# A nanobody against an acidic helix

A helix with three acidic side chains along its exposed face is an awkward thing to bind, because each carboxylate that is covered loses water and needs compensation. The target here, a Lar family restriction alleviation protein from Actinomycetota, presented such a helix, with an arginine and several nonpolar residues among and around the acids. All structures and binding effects described here, however plausible, were computed rather than measured.

Target: MGIGSATPSAFDAECELCEAAKTTEWFFEDDVCWVAECEACGTPMVVWKRHDPNPPEEIRAVLLDRLDEAVTAYYRYEHRVDENMRSIPTHYHAHARPRGAFYGHGQRRA

Starting nanobody: QLQLVESGGGLVQAGGSLRLSCTASGSNYRMGWFRQGPGKEREFVASISVSGSNTYYVDSVKGRFTISRDNAKNTLYLQMNSLKSEDTAVYYCAAREIFGGREFNHWGKGTRVTVSS

Predicted complex (target, then binder):
Amino acid sequence: MGIGSATPSAFDAECELCEAAKTTEWFFEDDVCWVAECEACGTPMVVWKRHDPNPPEEIRAVLLDRLDEAVTAYYRYEHRVDENMRSIPTHYHAHARPRGAFYGHGQRRA
Amino acid sequence: QLQLVESGGGLVQAGGSLRLSCTASGSNYRMGWFRQGPGKEREFVASISVSGSNTYYVDSVKGRFTISRDNAKNTLYLQMNSLKSEDTAVYYCAAREIFGGREFNHWGKGTRVTVSS
Repeated sequence: MGIGSATPSAFDAECELCEAAKTTEWFFEDDVCWVAECEACGTPMVVWKRHDPNPPEEIRAVLLDRLDEAVTAYYRYEHRVDENMRSIPTHYHAHARPRGAFYGHGQRRA
Repeated sequence: QLQLVESGGGLVQAGGSLRLSCTASGSNYRMGWFRQGPGKEREFVASISVSGSNTYYVDSVKGRFTISRDNAKNTLYLQMNSLKSEDTAVYYCAAREIFGGREFNHWGKGTRVTVSS
């Protein structure tokens, strides 16, 4: 009996993060990720371009760096990284939230 | 163009410490340290995100080296503790633009670190 690994689905048509509708401003996109404002939170978020909750460490580092670039360029608060995926636990994404707060509304740079 | 100026290199005994600095002429760059030992290719040492919140290290320096930055002064630091002869190298400050490629494309002239046994 061979031991094979199951590869997680790279795309799920029912996942709104796989659909990637551009309903807010997108700050960055490449073949690995996209970074946009989370409408509900008023903070930037980075989304991995793969329907998988667990990026390899090298990929996670890239994702968090792109998030850091966006929050630093476009928001005026000091941030913390929030990797809690709450309502979409199957698709890695992370938010850069204000320290001491959850929502970032009204904190964009001009 | 972005200018990167390293300082703080020198001669130190094994087990000792040094702190490297790199002053940048601009802001909003991901920054890092690379080193090139005698007869070796340049290798990654550490990097730090634009805000300073995310840090990354090559395995051989984890627990001994600490990268940090002071964005008010546009200055990058590398605190090097428990130095070993293998750490002897020219250390280079490196940077890349936000939202650019993943590779560092701005380089300083380097600062020499010699660790004597």

Numbering is sequential along each chain, not by an antibody scheme. At the start, binder Ser49, Val50 and Ser51 gathered around target Asp68, binder Arg30 and Tyr56 met target Asp65, and the binder loop from Arg96 to Arg102 lay over target Arg66 and Glu69. Each step made one or two substitutions in the template, meaning the best design so far.

## The Asp68 site and its flanks

In the first step, Val50Pro/Phe104Tyr was computed to be strongly negative for binding relative to the starting design. Binder Val50 had rested against target Thr72 and hydrogen-bonded through its backbone to target Asp68, whereas binder Phe104 had no consistent contact. The variant could not be placed reliably. Proline lacks a backbone NH, which made it the likelier culprit, although the substitutions were not separated.

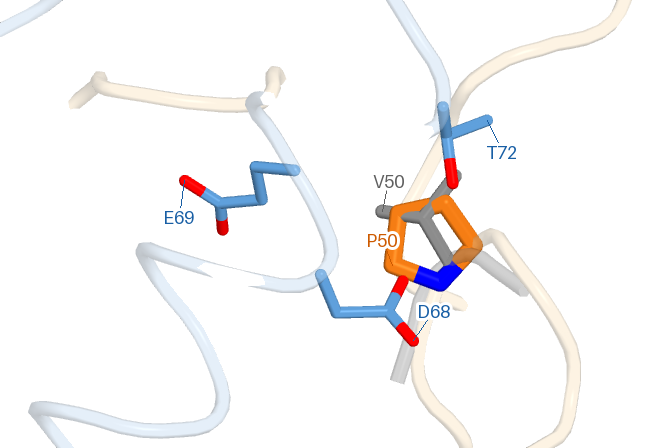
Val50Pro beside target Asp68, Glu69 and Thr72, with the old side chain in gray, the new one in orange and target residues in blue. These views use one predicted model apiece and draw its polar contacts as dashes; the text goes by what most predictions agree on, which may be fewer bonds.

The Ser53Leu/Arg102Leu variant had higher predicted affinity than the template and replaced it. Binder Leu53 packed against target His79, which the serine had only grazed. Binder Leu102 kept the contact with target Val62, giving up a salt bridge to target Asp30 but also removing a positive charge near target Arg66. Better packing, reduced repulsion or both could have been responsible.

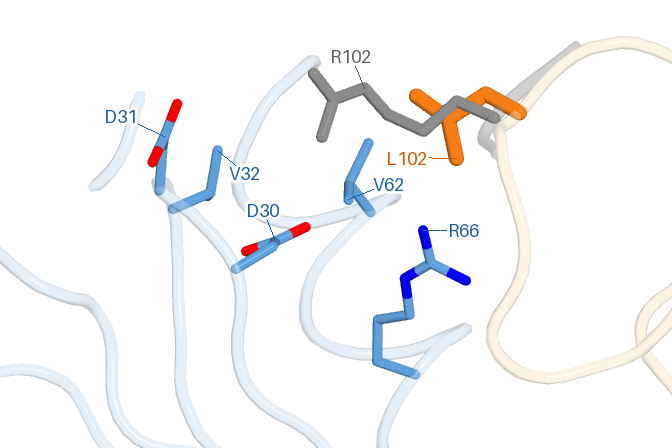
Arg102Leu with target Asp30, Val62 and Arg66.

Asn28Ala/Ser51His seemed, in the prediction, to bind far less strongly than the template, and its position was uncertain. Binder Asn28 had merely brushed target Thr72, but binder Ser51 had held target Asp68 through both backbone and hydroxyl. An imidazole probably could not reproduce that compact arrangement.

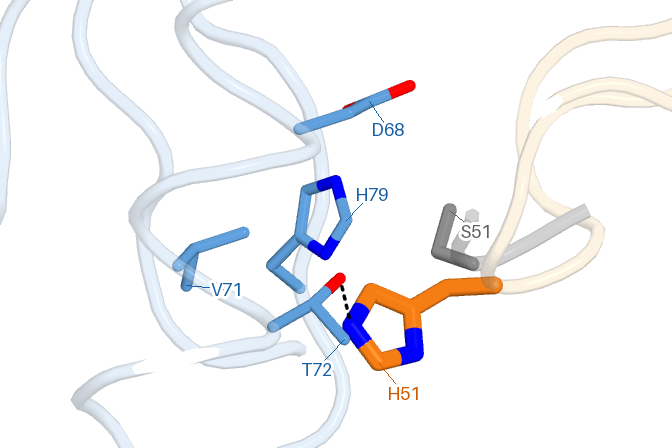
Ser51His among target Asp68, Val71, Thr72 and His79.

## Nonpolar surfaces along the helix

The predicted effect of Asn54Leu/Phe99Leu on binding was positive, and both substitutions were carried forward. Binder Leu54 packed against target Leu64, replacing the asparagine's hydrogen bonds to that residue's backbone and to target Asp65. Binder Leu99, like the phenylalanine, touched target Phe28, Glu69, Ala70 and Tyr74 and made a backbone hydrogen bond to Glu69. Around target Asp65, binder Arg30 gained packing and binder Tyr56 lost a hydrogen bond. Burying Leu64 may have outweighed the polar losses, but neither leucine was tested alone.

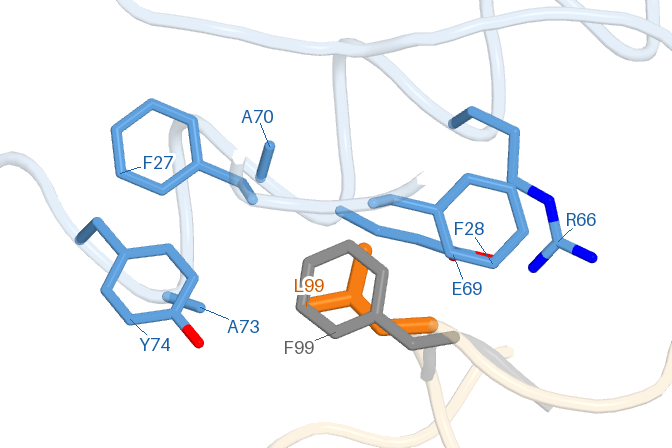
Phe99Leu with target Phe28, Glu69, Ala70, Tyr74 and their neighbors.

The model indicated that Ile98Asn greatly weakened the interface, leaving no dependable binding geometry. Binder Ile98 had lain against target Glu69. A glutamate has a hydrocarbon stem as well as a charged tip, and isoleucine presumably covered it better than a small amide could.

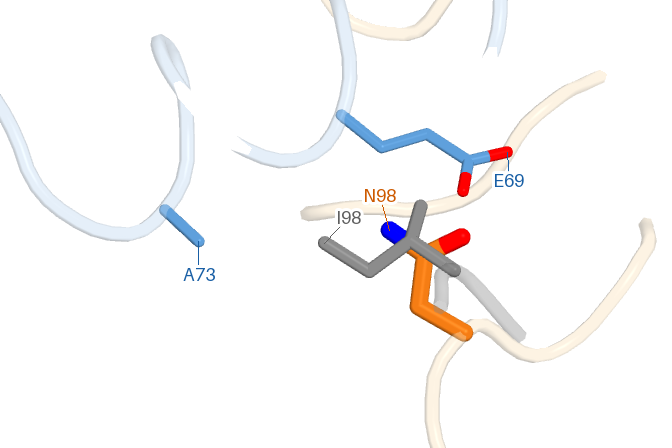
Ile98Asn overlaid on the template's pose, near target Glu69 and Ala73.

## Around Asp65 and Arg66

After Tyr56Arg, predicted affinity was much lower than the template's, and no convincing complex emerged. Binder Tyr56 had packed against target Ala61 and Asp65 and hydrogen-bonded to the Ala61 backbone. Arginine looked like a natural partner for the aspartate, but its charge apparently could not replace a rigid ring with a well-placed hydroxyl.

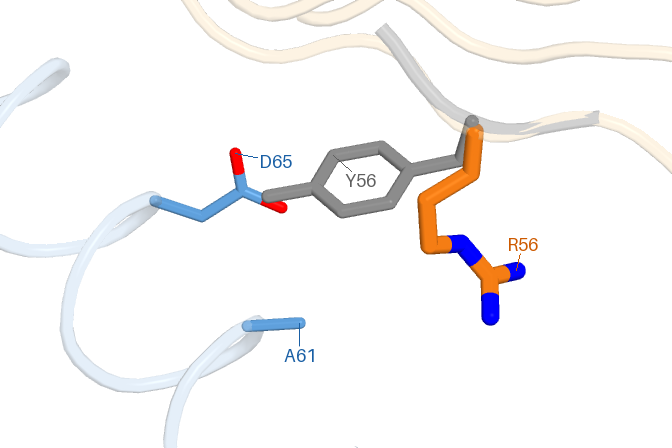
Tyr56Arg overlaid on the template's pose, beside target Ala61 and Asp65.

Ser51Tyr/Gly101Arg was computed to be strongly negative for binding, with no settled pose. It removed the binder hydroxyl bonded to target Asp68 and put a cation where binder Gly101 had skimmed target Arg66. Crowding at the first site and repulsion at the second were both plausible causes.

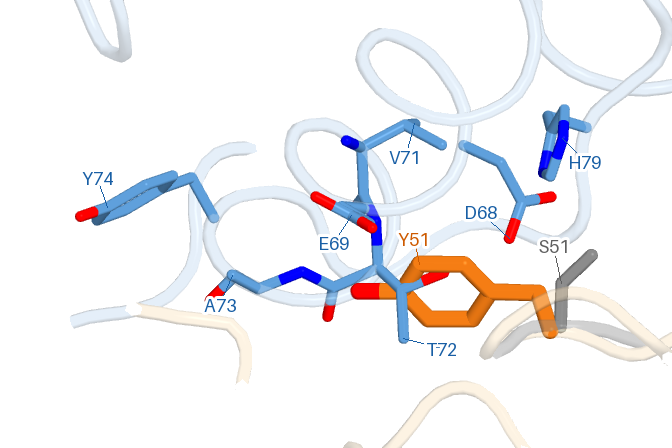
Ser51Tyr overlaid on the template's pose, near target Asp68, Val71, Thr72 and His79.

The Arg30Tyr variant had higher predicted affinity and became the template. Binder Arg30 had packed against target Asp65 and formed a salt bridge with it; the tyrosine kept the packing and offered a hydrogen bond instead. Binder Tyr56 regained its bond to Asp65, while binder Leu99 lost its packing against target Tyr74. This single substitution suggested that a neutral, less flexible donor suited the aspartate better than a countercharge, perhaps because it cost less to desolvate and hold still.

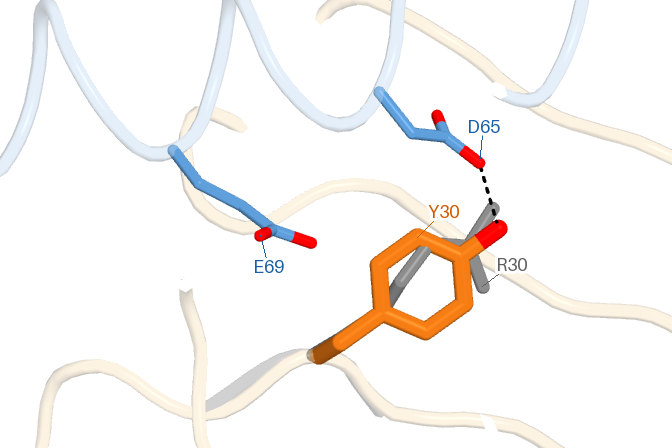
Arg30Tyr with target Asp65 and Glu69.

Ser49Asn/Leu102Phe appeared in the model to bind far less strongly than this template. Binder Asn49 still touched target Asp68 but lacked the serine's hydrogen bond, while binder Phe102 covered target Val62 and Arg66 as the leucine had. Binder Leu99 recovered target Tyr74, but binder Tyr56 lost its bond to the target Ala61 backbone. The missing hydrogen bonds offered the simplest explanation.

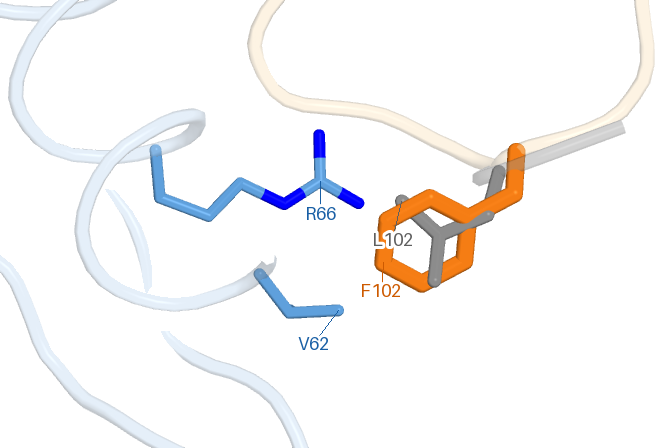
Leu102Phe against target Val62 and Arg66.

## The row of carboxylates

The predicted effect of Val50His/Ser51Tyr was strongly negative, and the binder's placement became unreliable. Two rings replaced the compact binder residues that had bonded to target Asp68 and, in the valine's case, leaned on target Thr72. Their bulk may have kept the backbone from reaching the carboxylate.

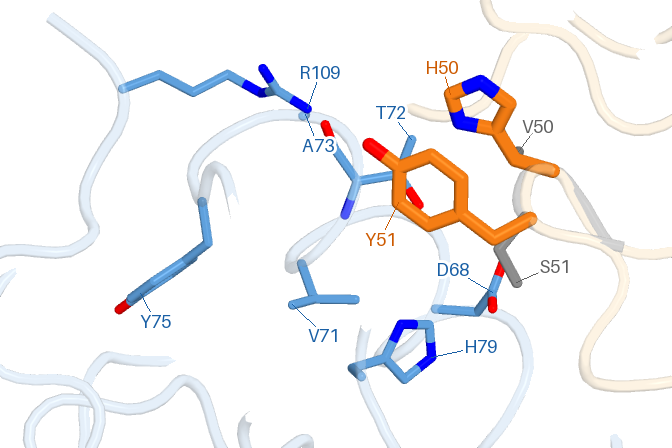
Val50His/Ser51Tyr overlaid on the template's pose, near target Asp68, Thr72 and His79.

According to the model, Tyr30Glu/Gly101Arg severely weakened the interface, and no trustworthy pose remained. Binder Tyr30, a hydrogen-bond partner of target Asp65, became an acid, and binder Gly101, close to target Arg66, became a base. Either pairing of like charges could have done the damage.

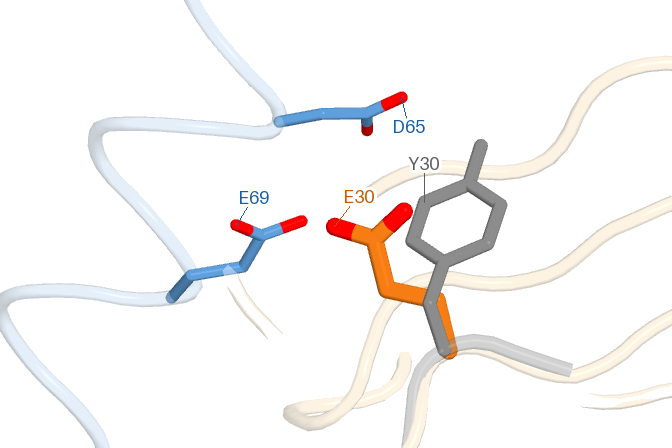
Tyr30Glu overlaid on the template's pose, beside target Asp65 and Glu69.

After Leu54Ile/Ile98Arg, expected affinity was much lower, and the new contacts could not be assigned. Binder Leu54 had covered target Leu64, and binder Ile98 target Glu69. Altered branching or the loss of a nonpolar side chain may have spoiled the fit, whatever attraction arginine offered the glutamate.

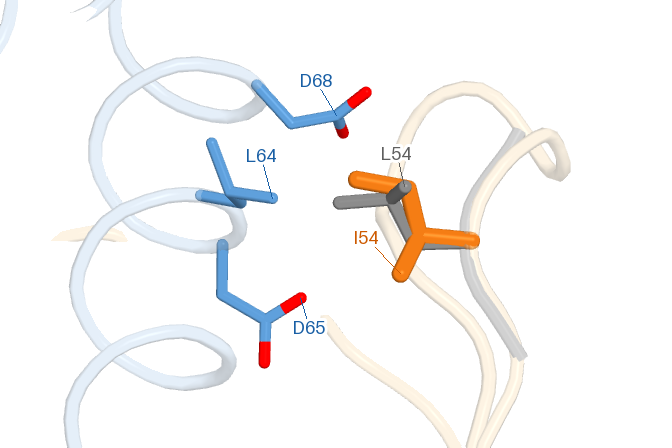
Leu54Ile overlaid on the template's pose, with target Leu64, Asp65 and Asp68.

Leu99His was computed to be strongly negative for binding and gave no well-defined complex. Binder Leu99 had sat against target Phe28, Glu69 and Ala70. Since phenylalanine had also been accommodated there, histidine's polarity was a likelier problem than its ring.

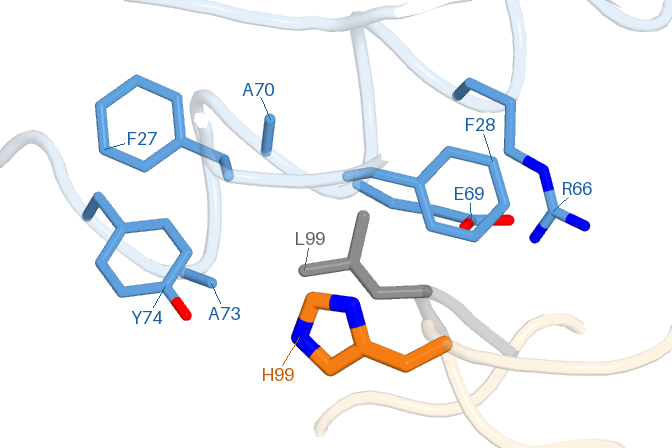
Leu99His overlaid on the template's pose, among target Phe28, Glu69, Ala70 and Tyr74.

The Tyr30Asn/Ser49Tyr variant had far lower predicted affinity than the template and no clear orientation. Binder Tyr30 and Ser49 had supplied packing and hydrogen bonds to target Asp65 and Asp68, respectively. Both replacements could still donate hydrogen bonds, so reach may have been the trouble, with asparagine too short and tyrosine too long.

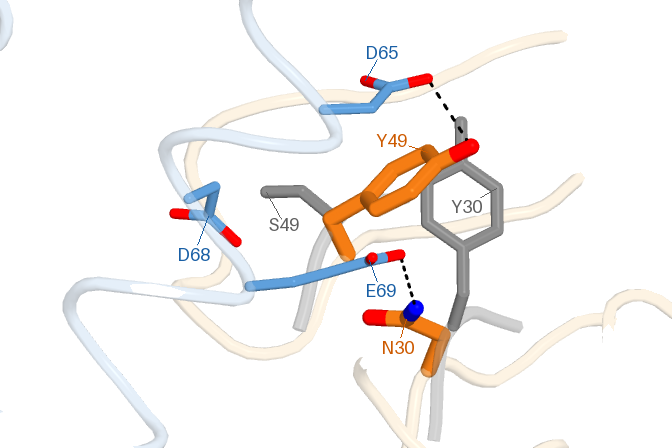
Tyr30Asn/Ser49Tyr facing target Asp65, Asp68 and Glu69.

## From Val62 to Thr72 and His79

Val50Tyr/Leu102Ile seemed, as modelled, to bind far less strongly than the template and could not be positioned with confidence. Binder Val50 had fitted against target Thr72, and binder Leu102 against target Val62 and Arg66. The tyrosine was the more drastic change, but the isoleucine's shape could also have contributed.

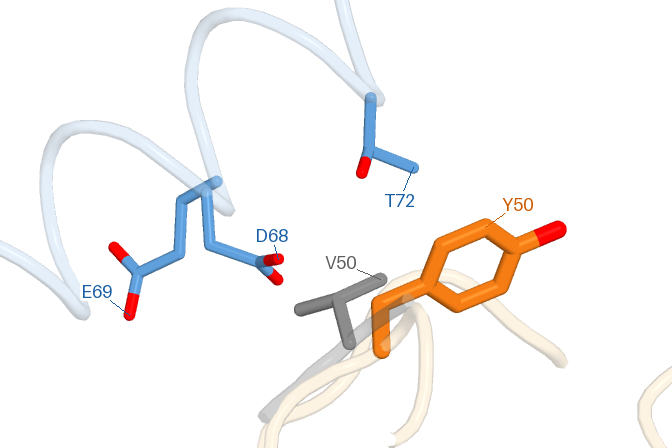
Val50Tyr overlaid on the template's pose, near target Asp68, Glu69 and Thr72.

The computed effect of Val50Ile/Gly100Ala was strongly negative. Binder Ile50 retained the valine's contacts with target Asp68 and Thr72 and added one with Glu69. Binder Ala100, however, lost the glycine's backbone hydrogen bond to target Arg66 and made no lasting contact. The loop may have needed a conformation that glycine adopts easily, although the alanine was not tested alone.

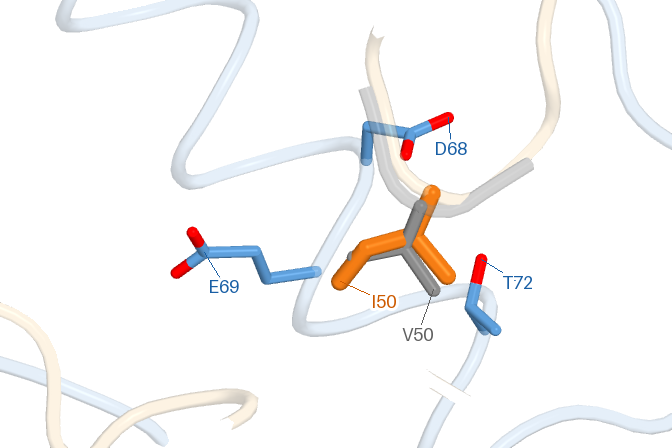
Val50Ile with target Asp68, Glu69 and Thr72.

The model indicated that Leu99Phe/Leu102Arg greatly weakened the interface, leaving the pose unresolved. These reversions removed the binder leucines lying against target Phe28 and Val62. Renewed repulsion from target Arg66 may have mattered, but the starting design had held a pose with both residues, so the contacts did not fully explain the result.

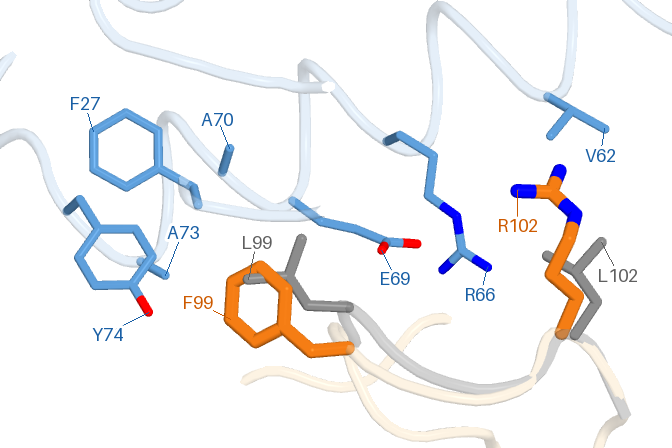
Leu99Phe/Leu102Arg overlaid on the template's pose, near target Val62, Arg66, Glu69 and Ala70.

After Leu53Arg/Ile98Asn, predicted affinity was much lower than the template's, with no reliable pose. Polar side chains replaced those that had covered target His79 and Glu69. Ile98Asn had already been very damaging alone, so little could be inferred about the arginine.

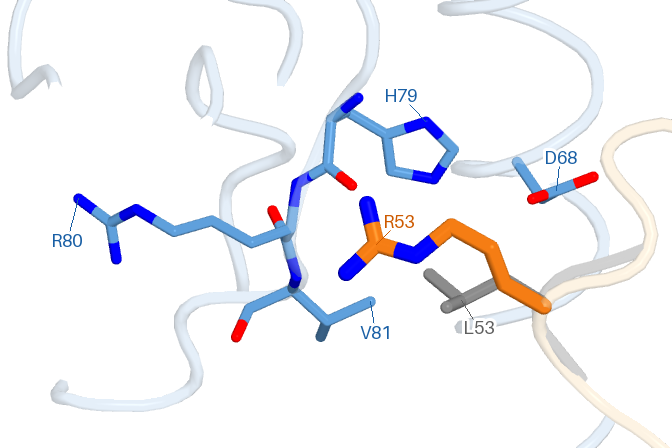
Leu53Arg overlaid on the template's pose, beside target Asp68, His79, Arg80 and Val81.

## The whole interface

The best design carried Arg30Tyr/Ser53Leu/Asn54Leu/Phe99Leu/Arg102Leu. It was predicted to bind far better than the starting nanobody, through a confidently modelled interface.

Final nanobody: QLQLVESGGGLVQAGGSLRLSCTASGSNYYMGWFRQGPGKEREFVASISVSGLLTYYVDSVKGRFTISRDNAKNTLYLQMNSLKSEDTAVYYCAAREILGGLEFNHWGKGTRVTVSS

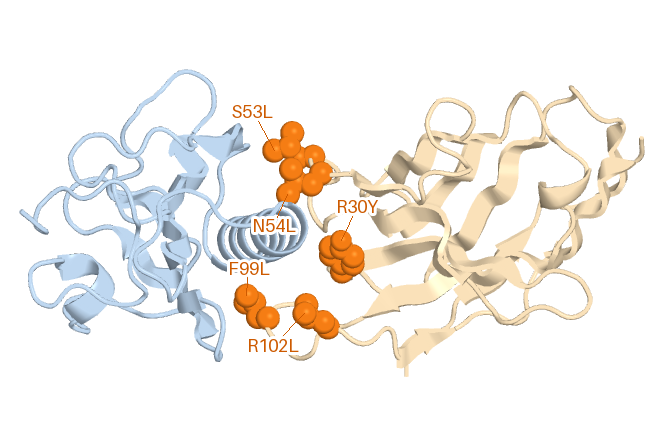
The final complex, with the target in pale blue, the binder in pale orange and side chains that differ from the start as orange spheres.

The predictions favored neutral hydrogen-bond donors at the target's two aspartates. Target Asp68 was held by the compact binder segment Ser49, Val50 and Ser51, and target Asp65 by binder Tyr30 and Tyr56. Target Glu69 kept its salt bridge with binder Arg96, which was never varied, while the backbone of binder Gly100 engaged target Arg66. Around this polar center they favored aliphatic side chains: binder Leu53 on target His79, Leu54 on target Leu64, Ile98 on target Glu69, Leu99 on target Phe28 and Ala70, and Leu102 on target Val62 and Arg66.

They disfavored the polar replacements tried at binder positions 98 and 99 and arginine at 56. Paired substitutions also argued, less directly, against extra bulk at binder positions 49 to 51 or 100, proline at 50, and like charges beside target Asp65 or Arg66. Acidic as the site was, no variant that added an arginine improved predicted binding; the preference was for well-placed hydroxyls and backbone amides, bordered by nonpolar packing.